# Mutations in a minibinder against a pyridoxamine 5'-phosphate oxidase family protein

The starting design is a 67-residue minibinder that lays two helices and their connecting loop against a pyridoxamine 5'-phosphate oxidase family protein from Micrococcaceae. All structures and changes in binding are predicted, not measured.

Target: MSVEITDHMAKVLDEQLAFIATSSSDGAPNIGPKGSIGVLDDTALIYDETTGGQTLDNIQEGSQIVIAVVDRQWKNGYRFTGRAEILDAGDIFDQRVAARKARGKTPQICSVLIHLDDISTFRPV

Starting design: MSRRRRRRRRRREAFAIAEEAYRRLLQKFPSAFRKKGELTEEELEEFGRAADREVKRLTREARRARR

In silico complex, binder last:
């Protein structure tokens, strides 16, 4: 089954705060919110890394990425699993630097492109 | 158990813990359901700290359950 982001998934990602889960090479769990998570295309998500904390450290150590988001009443929820590509130069990175500058913000450390491997439902208990 | 097999198991457990931490965060903080454009930087930092606390708690619980 091919991985493809639907219109509803894109709508939920646009409206709601998503969280990114990663793991260190030794299996230490980490999860945190990322306000800039969004759709790049039908098979990829992207976010801007501004803090350089544990999430980025884990990505640099080769962690997969799991992104979770739910709609307002958790009628629908989605889990996106993928592989990270760090962007610290080039057209996509520059476009996002410019977008941040337009909002009065400094450049991100990097942008992280998530090549999706799986999308599944994220249900309440 | 080999070193590689132990590492893969720890990684699977890590994502399970992270997902459960997110579920508990949603239960404790209804404001996590607000539109993301309505959240301040301070609120985002608070959710990050709360997520860290949940991960630590769940990690301790998981270790105790395995003993």
């Amino acid at each position: 089954m091919s991985v493809e982001i639907t219109d509803h998934m894109a709508k939920v990602l646009d409206e709601q705060l998503a969280f990114i889960a990663t793991s260190s090479s030794d299996g230490a769990p980490n999860i945190g919110p990322k306000g800039s998570i969004g759709v790049l295309d039908d098979t990829a998500l992207i976010y801007d890394e501004t803090t350089g904390g544990q999430t980025l450290d884990n990505i640099q150590e080769g962690s997969q990425i799991v992104i979770a988001v739910v709609d307002r009443q958790w009628k629908n929820g989605y889990r996106f699993t993928g592989r990270a590509e760090i962007l610290d130069a080039g057209d996509i990175f520059d476009q996002r630097v410019a977008a941040r500058k337009a909002r009065g913000k400094t450049p991100q450390i990097c942008s992280v492109l998530i090549h999706l491997d799986d999308i599944s439902t994220f249900r309440p208990v | 158990m080999s070193r590689r097999r132990r590492r893969r198991r720890r990684r699977r457990e890590a994502f399970a813990i992270a997902e459960e931490a997110y579920r508990r965060l949603l239960q404790k903080f209804p404001s996590a359901f607000r539109k993301k454009g309505e959240l301040t930087e301070e609120e985002l930092e608070e959710f990050g700290r709360a997520a860290d606390r949940e991960v630590k708690r769940l990690t301790r619980e998981a270790r105790r359950a395995r003993r």

Helix 1 sets Phe15 and Tyr22 on a largely hydrophobic target surface. In the loop, Lys36 hydrogen-bonds to the target backbone, while helix 2 covers target Leu17, Pro29 and Ile31. Each round mutates the best design so far and is compared with it. Mutations carry forward only where stated.

Round 1. Phe15Thr/Arg23Tyr/Leu39Met changes a ring lying on target Ala21, Thr22, Ser23, Gln64 and Val66, an arginine bonded to the backbone of target Arg123, and a leucine against target Leu17. Introduced into the binder, these mutations give a predicted affinity that is severely compromised. Thr15 retains only Val66, Tyr23 loses the hydrogen bond, and Met39 just grazes Leu17. Any of these losses could contribute.

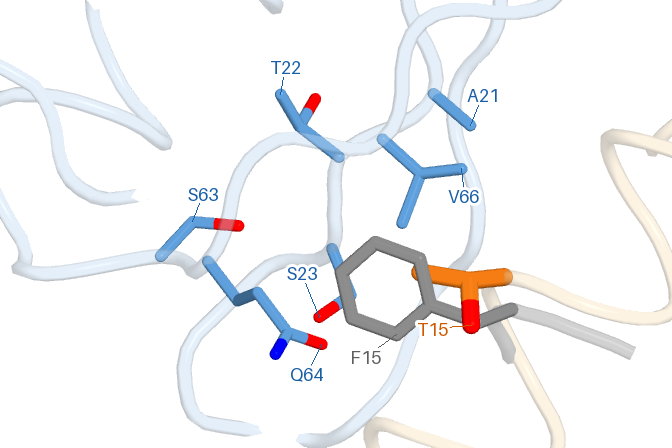
Phe15Thr, with the old side chain gray, the new one orange, and target residues including Ala21, Gln64 and Val66 blue. The close-ups each come from a single predicted structure, whose polar contacts are dashed; a bond that most other predictions lack is treated as absent in the text.

Round 2. Glu19Gln/Leu25Arg/Lys35Tyr alters a salt bridge to target Arg79, a leucine on target Phe19, and a lysine skimming target Glu15, Gln16 and Arg72. The predicted consequence is greatly weakened binding. Gln19 hydrogen-bonds to Arg79 and Tyr35 rests on Glu15 and Arg72, but Arg25 finds no lasting partner. Replacing hydrophobic cover for Phe19 with a charge is a plausible cost.

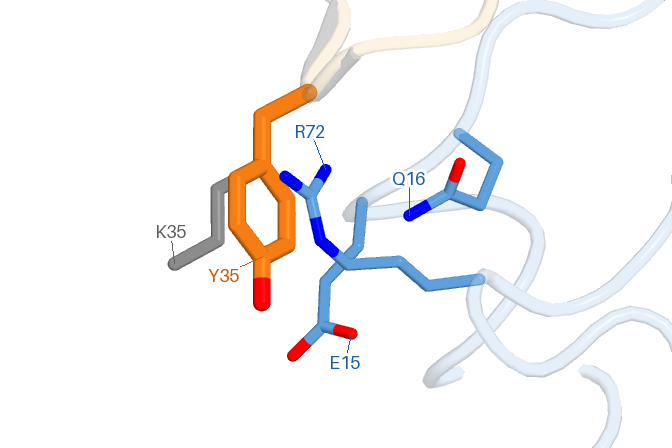
Lys35Tyr beside target Glu15, Gln16 and Arg72.

Round 3. Gln27Leu/Phe33Tyr/Lys36His replaces a glutamine near target Val125, a ring on target Val70, Arg72 and Trp74, and the lysine bonded to the backbone of target Leu13, Gly35 and Ile37. The binder is now predicted to bind less readily. Leu27 settles on Val125 and Tyr33 reaches target Phe19, but His36 loses the lysine's hydrogen bonds. Histidine probably lacks the reach and charge to engage those backbone carbonyls.

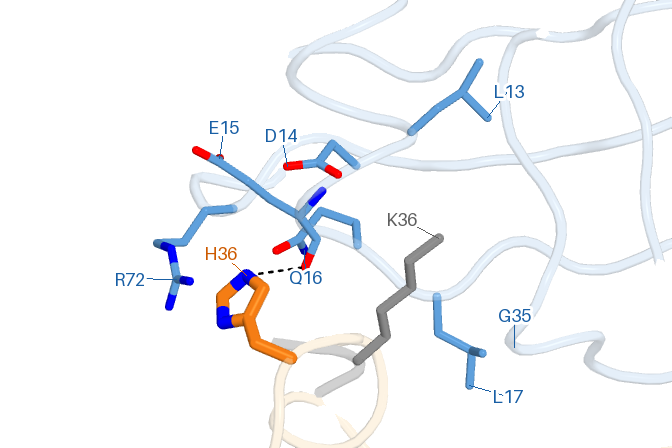
Lys36His with target Leu13 through Leu17, Gly35 and Arg72.

Round 4. Arg7His/Glu19Pro/Phe33Val changes a marginal contact with target Ser25, the bridge to target Arg79, and the ring beside target Trp74. Predicted binding comes out far weaker than for the best design so far. The binder cannot be placed reliably, so its contacts offer no explanation. Proline, lacking a backbone amide hydrogen, may disrupt helix 1.

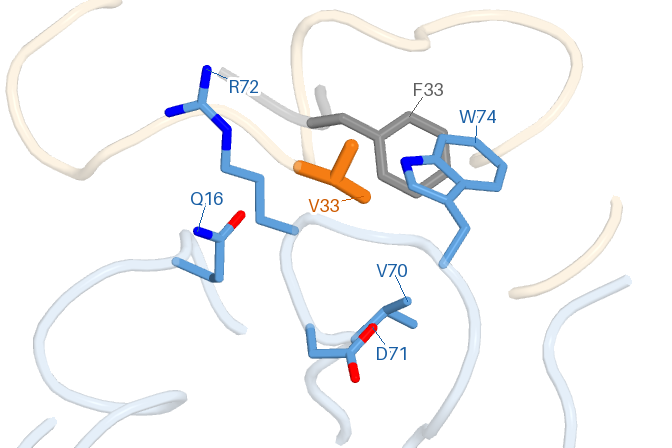
Phe33Val with target Val70, Arg72 and Trp74.

Round 5. Tyr22Gly/Lys35Val/Leu44Tyr replaces a ring against target Phe19, Ile31, Ala68 and Phe122, the lightly engaged loop lysine, and a leucine on target Leu17. In the modelled complex, this variant binds much less favorably. Tyr44 hydrogen-bonds to the backbone of target Pro33 and Val35 stays peripheral, while Gly22 scarcely reaches the target. Glycine probably leaves a hydrophobic gap and loosens the helix.

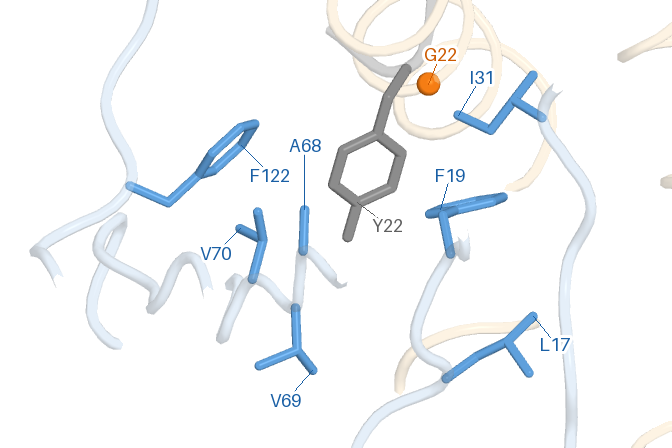
Tyr22Gly among target Phe19, Ile31, Ala68 and Phe122.

Round 6. Phe15Tyr/Lys36Asn/Leu39Tyr changes the ring over target Ala21 and Val66, the backbone-binding lysine, and a contact with target Leu17. Together, the mutations give a compromised predicted affinity. Both tyrosines preserve the earlier packing, and Tyr15 adds hydrogen bonds to target Ser63 and Gln64. The short, neutral Asn36 loses the backbone network, making it the likeliest cause.

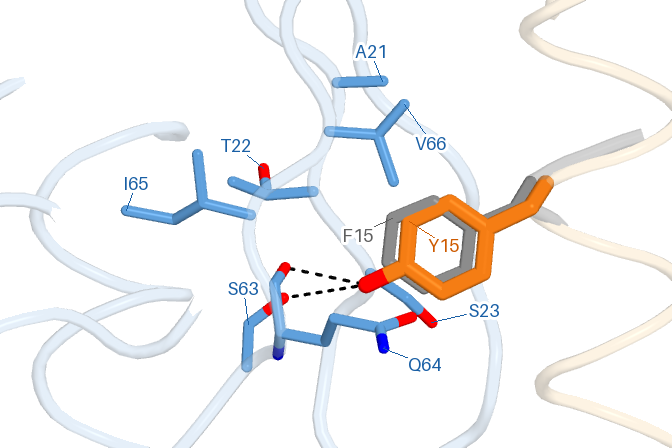
Phe15Tyr with target Ala21, Ser63, Gln64 and Val66.

Round 7. Phe15Leu/Leu44Arg replaces that same ring and a helix 2 leucine on target Leu17. The computed consequence is sharply weakened binding. Leu15 falls short of target Ser23 and Gln64, and Arg44 leaves Leu17, only brushing target Pro33. A broad ring seems to cover the position 15 site better, although the charge at 44 may share the blame.

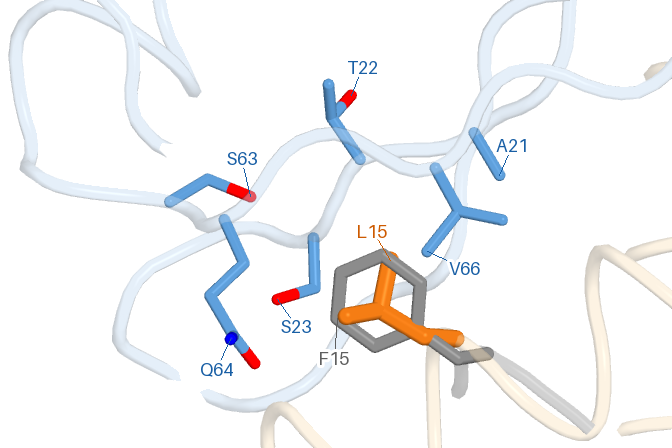
Phe15Leu with target Ala21, Ser23, Gln64 and Val66.

Round 8. Glu19Ala/Leu25Met changes the partners of target Arg79 and Phe19, respectively. The binder is expected to bind about as before. Ala19 makes no persistent contact, while Met25 still covers Phe19. The salt bridge thus appears dispensable, which strengthens the suspicion that Leu25Arg is the harmful mutation in round 2.

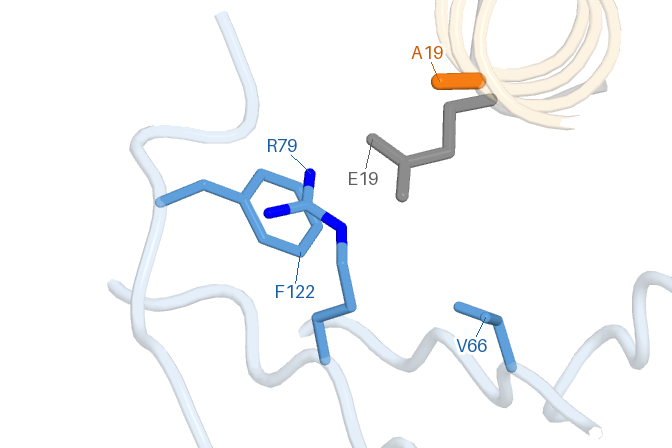
Glu19Ala near target Val66, Arg79 and Phe122.

Round 9. Gly48Phe adds a side chain where helix 2 hardly meets target Pro33. With it, predicted binding comes out weaker than for the best design so far. Phe48 lies against Pro33, but the binder's loop loses contacts with target Asp14, Leu17 and Val70. The rigid ring may wedge the neighboring interface apart.

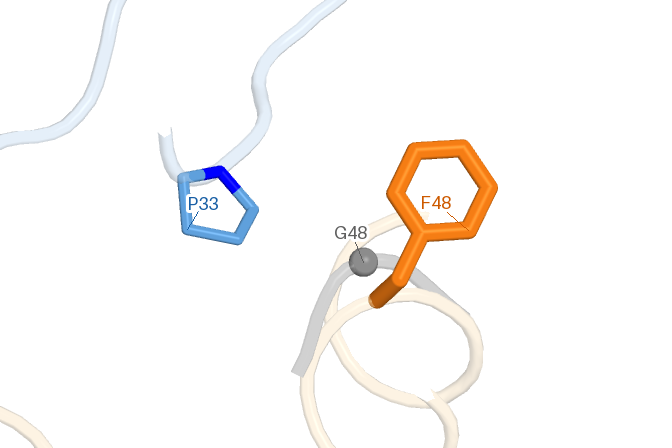
Gly48Phe beside target Pro33.

Round 10. Ala18Glu replaces a methyl group resting on target Ile31. In the modelled complex, the variant binds less favorably. Glu18 contacts target Ala21, Pro29 and Asn30 and bonds to the Asn30 backbone, while binder Phe15 and Leu39 lose some packing. Burying a larger, charged group probably costs more than the hydrogen bond repays.

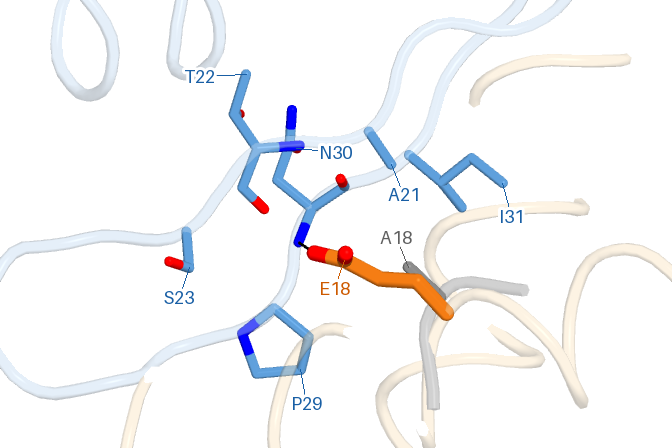
Ala18Glu among target Ala21, Pro29, Asn30 and Ile31.

Round 11. Leu26Phe/Gly48Leu enlarges a leucine on target Val70 and Trp74 and the glycine near target Pro33. Introduced into the binder, the pair gives a predicted affinity that is greatly reduced. Phe26 trades Trp74 for target Pro124, and Leu48 meets Pro33. Binder Leu39 and Leu44 both release target Leu17. The resemblance to round 9 suggests that hydrophobic bulk at 48 contributes.

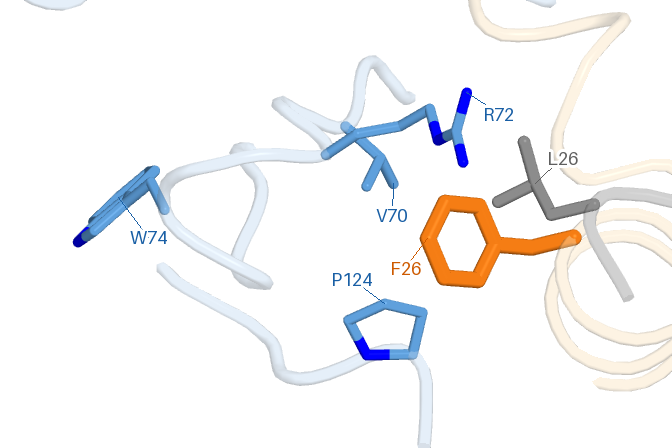
Leu26Phe with target Val70, Arg72, Trp74 and Pro124.

Round 12. Phe15Ile/Lys35Phe/Lys36Phe changes the ring over target Val66 and both loop lysines, one peripheral and one bonded to the target backbone. The predicted consequence is much weaker binding. Ile15 misses target Ser23 and Gln64, and Phe35 makes little contact. Phe36 keeps the main-chain bond to target Glu15 but cannot donate side-chain hydrogen bonds. Both 15 and 36 probably suffer as anchors.

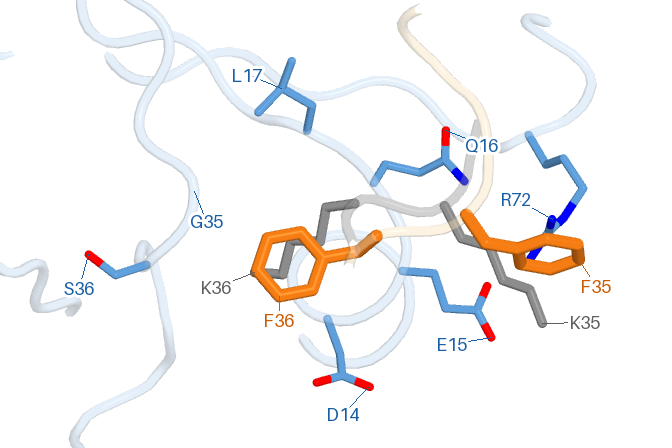
Lys35Phe/Lys36Phe near target Glu15, Gln16, Gly35 and Arg72.

Round 13. Phe33Leu replaces the loop ring that lies on target Val70, Arg72 and Trp74. The binder is now predicted to bind more readily, and the mutation is carried forward. Leu33 keeps only Trp74, which binder Gln27 also comes to touch. The contacts do not readily explain the gain, though a smaller side chain may let the loop settle more easily.

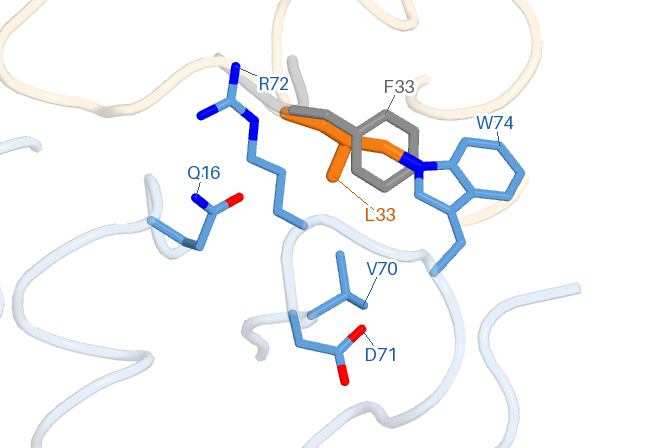
Phe33Leu with target Val70, Arg72 and Trp74.

Round 14. Ala18Gly/Leu33Met changes the methyl on target Ile31 and the new leucine on target Trp74. Computed binding comes out weaker than for the best design so far. Met33 spans target Val70, Arg72 and Trp74, as phenylalanine does, but binder Leu26 and Gln27 lose Trp74 and Gly18 nearly leaves Ile31. Either a more flexible helix or a poorer loop fit could be responsible.

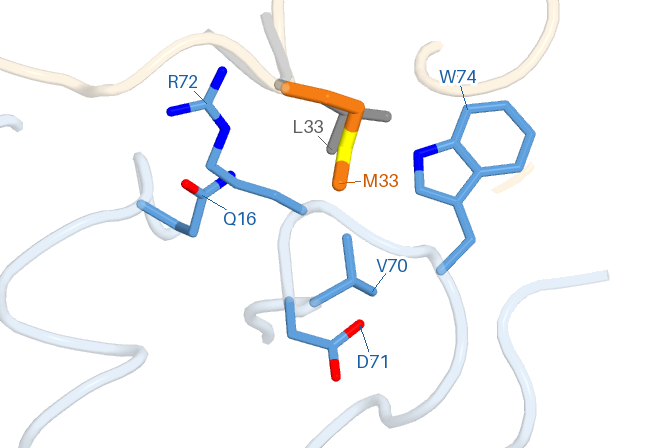
Leu33Met with target Val70, Arg72 and Trp74.

Round 15. Lys35Pro/Gly48Gln replaces a lysine close to the like-charged target Arg72 and the glycine near target Pro33. In the modelled complex, this variant binds more favorably, and both mutations are kept. Pro35 touches little but removes a likely repulsion and may stiffen the loop. Gln48 rests on Pro33 and hydrogen-bonds to the backbone of target Ile31, which phenylalanine and leucine side chains cannot do. Neither mutation can be credited alone.

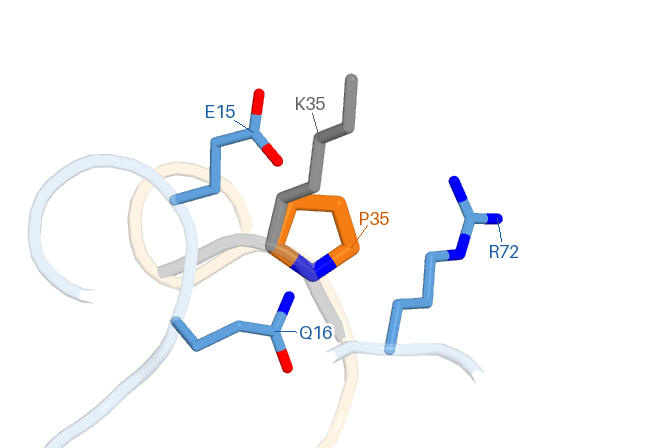
Lys35Pro beside target Glu15, Gln16 and Arg72.

Round 16. Arg11Ile/Tyr22Leu/Glu41Asp changes an arginine skirting target Ser23 to Ser25, the ring on target Phe19, Ile31, Ala68, Val70 and Phe122, and a glutamate now without a stable partner. Together they give an improved predicted affinity, and all are kept. Leu22 retains Phe19, Ile31 and Phe122, Ile11 remains marginal, and Asp41 stays unengaged. Binder Arg7 gains a backbone hydrogen bond to Ser25, and Arg23 reaches target Pro124. Helix 1 may seat better, but the cause is unresolved.

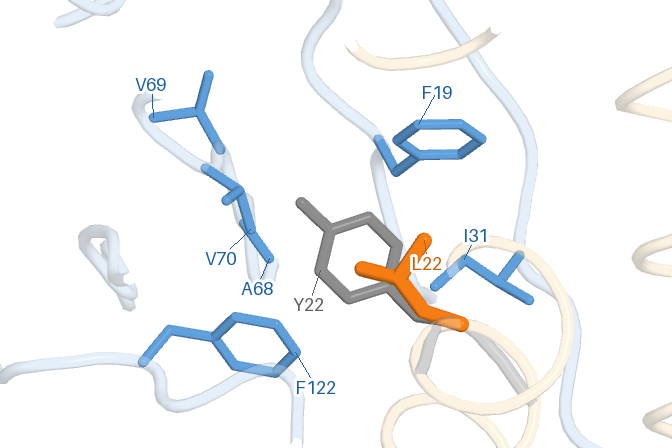
Tyr22Leu among target Phe19, Ile31, Ala68 and Phe122.

Round 17. Ala14Ile/Ile17Val/Glu19Arg alters two residues on target Pro29 and the glutamate paired with target Arg79. The predicted consequence is greatly weakened binding. Val17 keeps Pro29 and Arg19 bonds to the backbone of target Arg123, but the binder shifts, with Ile14 taking target Ala21 and Thr22 from Phe15. Bulk at 14, repulsion between Arg19 and Arg79, or both may displace the helix.

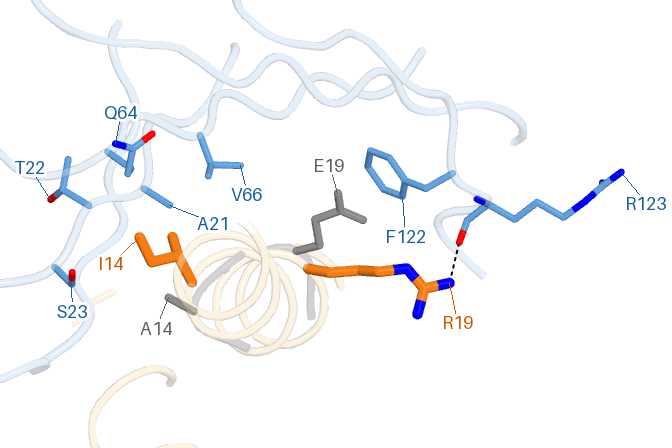
Ala14Ile/Glu19Arg with target Ala21, Val66, Phe122 and Arg123, the old binder overlaid on the new pose.

Round 18. Lys36Arg exchanges the lysine bonded to the backbone of target Leu13, Gly35 and Ile37. The binder is expected to bind about as before, and Lys36 stays. Arg36 keeps the bonds to Gly35 and Ile37 and uses target Asp14 in place of Leu13. The site appears to accept either long, positively charged donor.

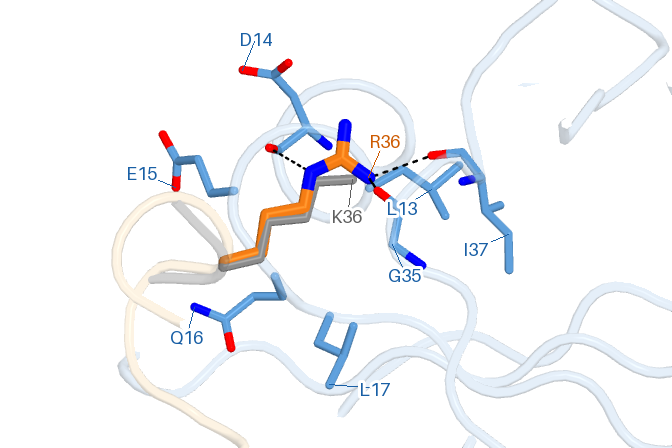
Lys36Arg with target Leu13 through Leu17, Gly35 and Ile37.

The best design overall comes from round 16 and carries Arg11Ile/Tyr22Leu/Phe33Leu/Lys35Pro/Glu41Asp/Gly48Gln. It is predicted to bind far better than the starting design, with a confidently modelled interface.

Final design: MSRRRRRRRRIREAFAIAEEALRRLLQKFPSALRPKGELTDEELEEFQRAADREVKRLTREARRARR

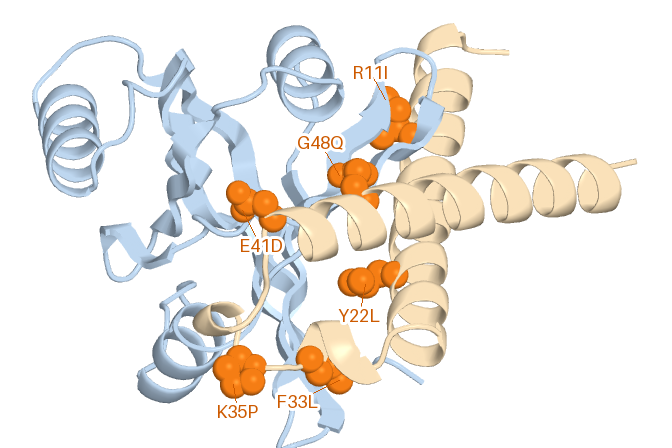
The final complex, with the target pale blue, the binder pale orange, and side chains that differ from the start as orange spheres.

Against this target, the predictions favor a closely fitted hydrophobic face on helix 1. This means an aromatic ring at 15 over target Ala21 and Val66, alanines at 14 and 18, and moderate nonpolar side chains at 22 and 25 against target Phe19. They favor leucine at 33, a long cationic donor at 36 for the target backbone, and leucines at 39 and 44 on target Leu17. Proline at 35 and glutamine at 48 are favored as a pair, whereas the salt bridge from 19 seems optional. The predictions argue against charge at 18, hydrophobic bulk at 48 and, less certainly, charge at 25 or glycine and proline within helix 1. Added contacts appear to help little when they cost the established ones.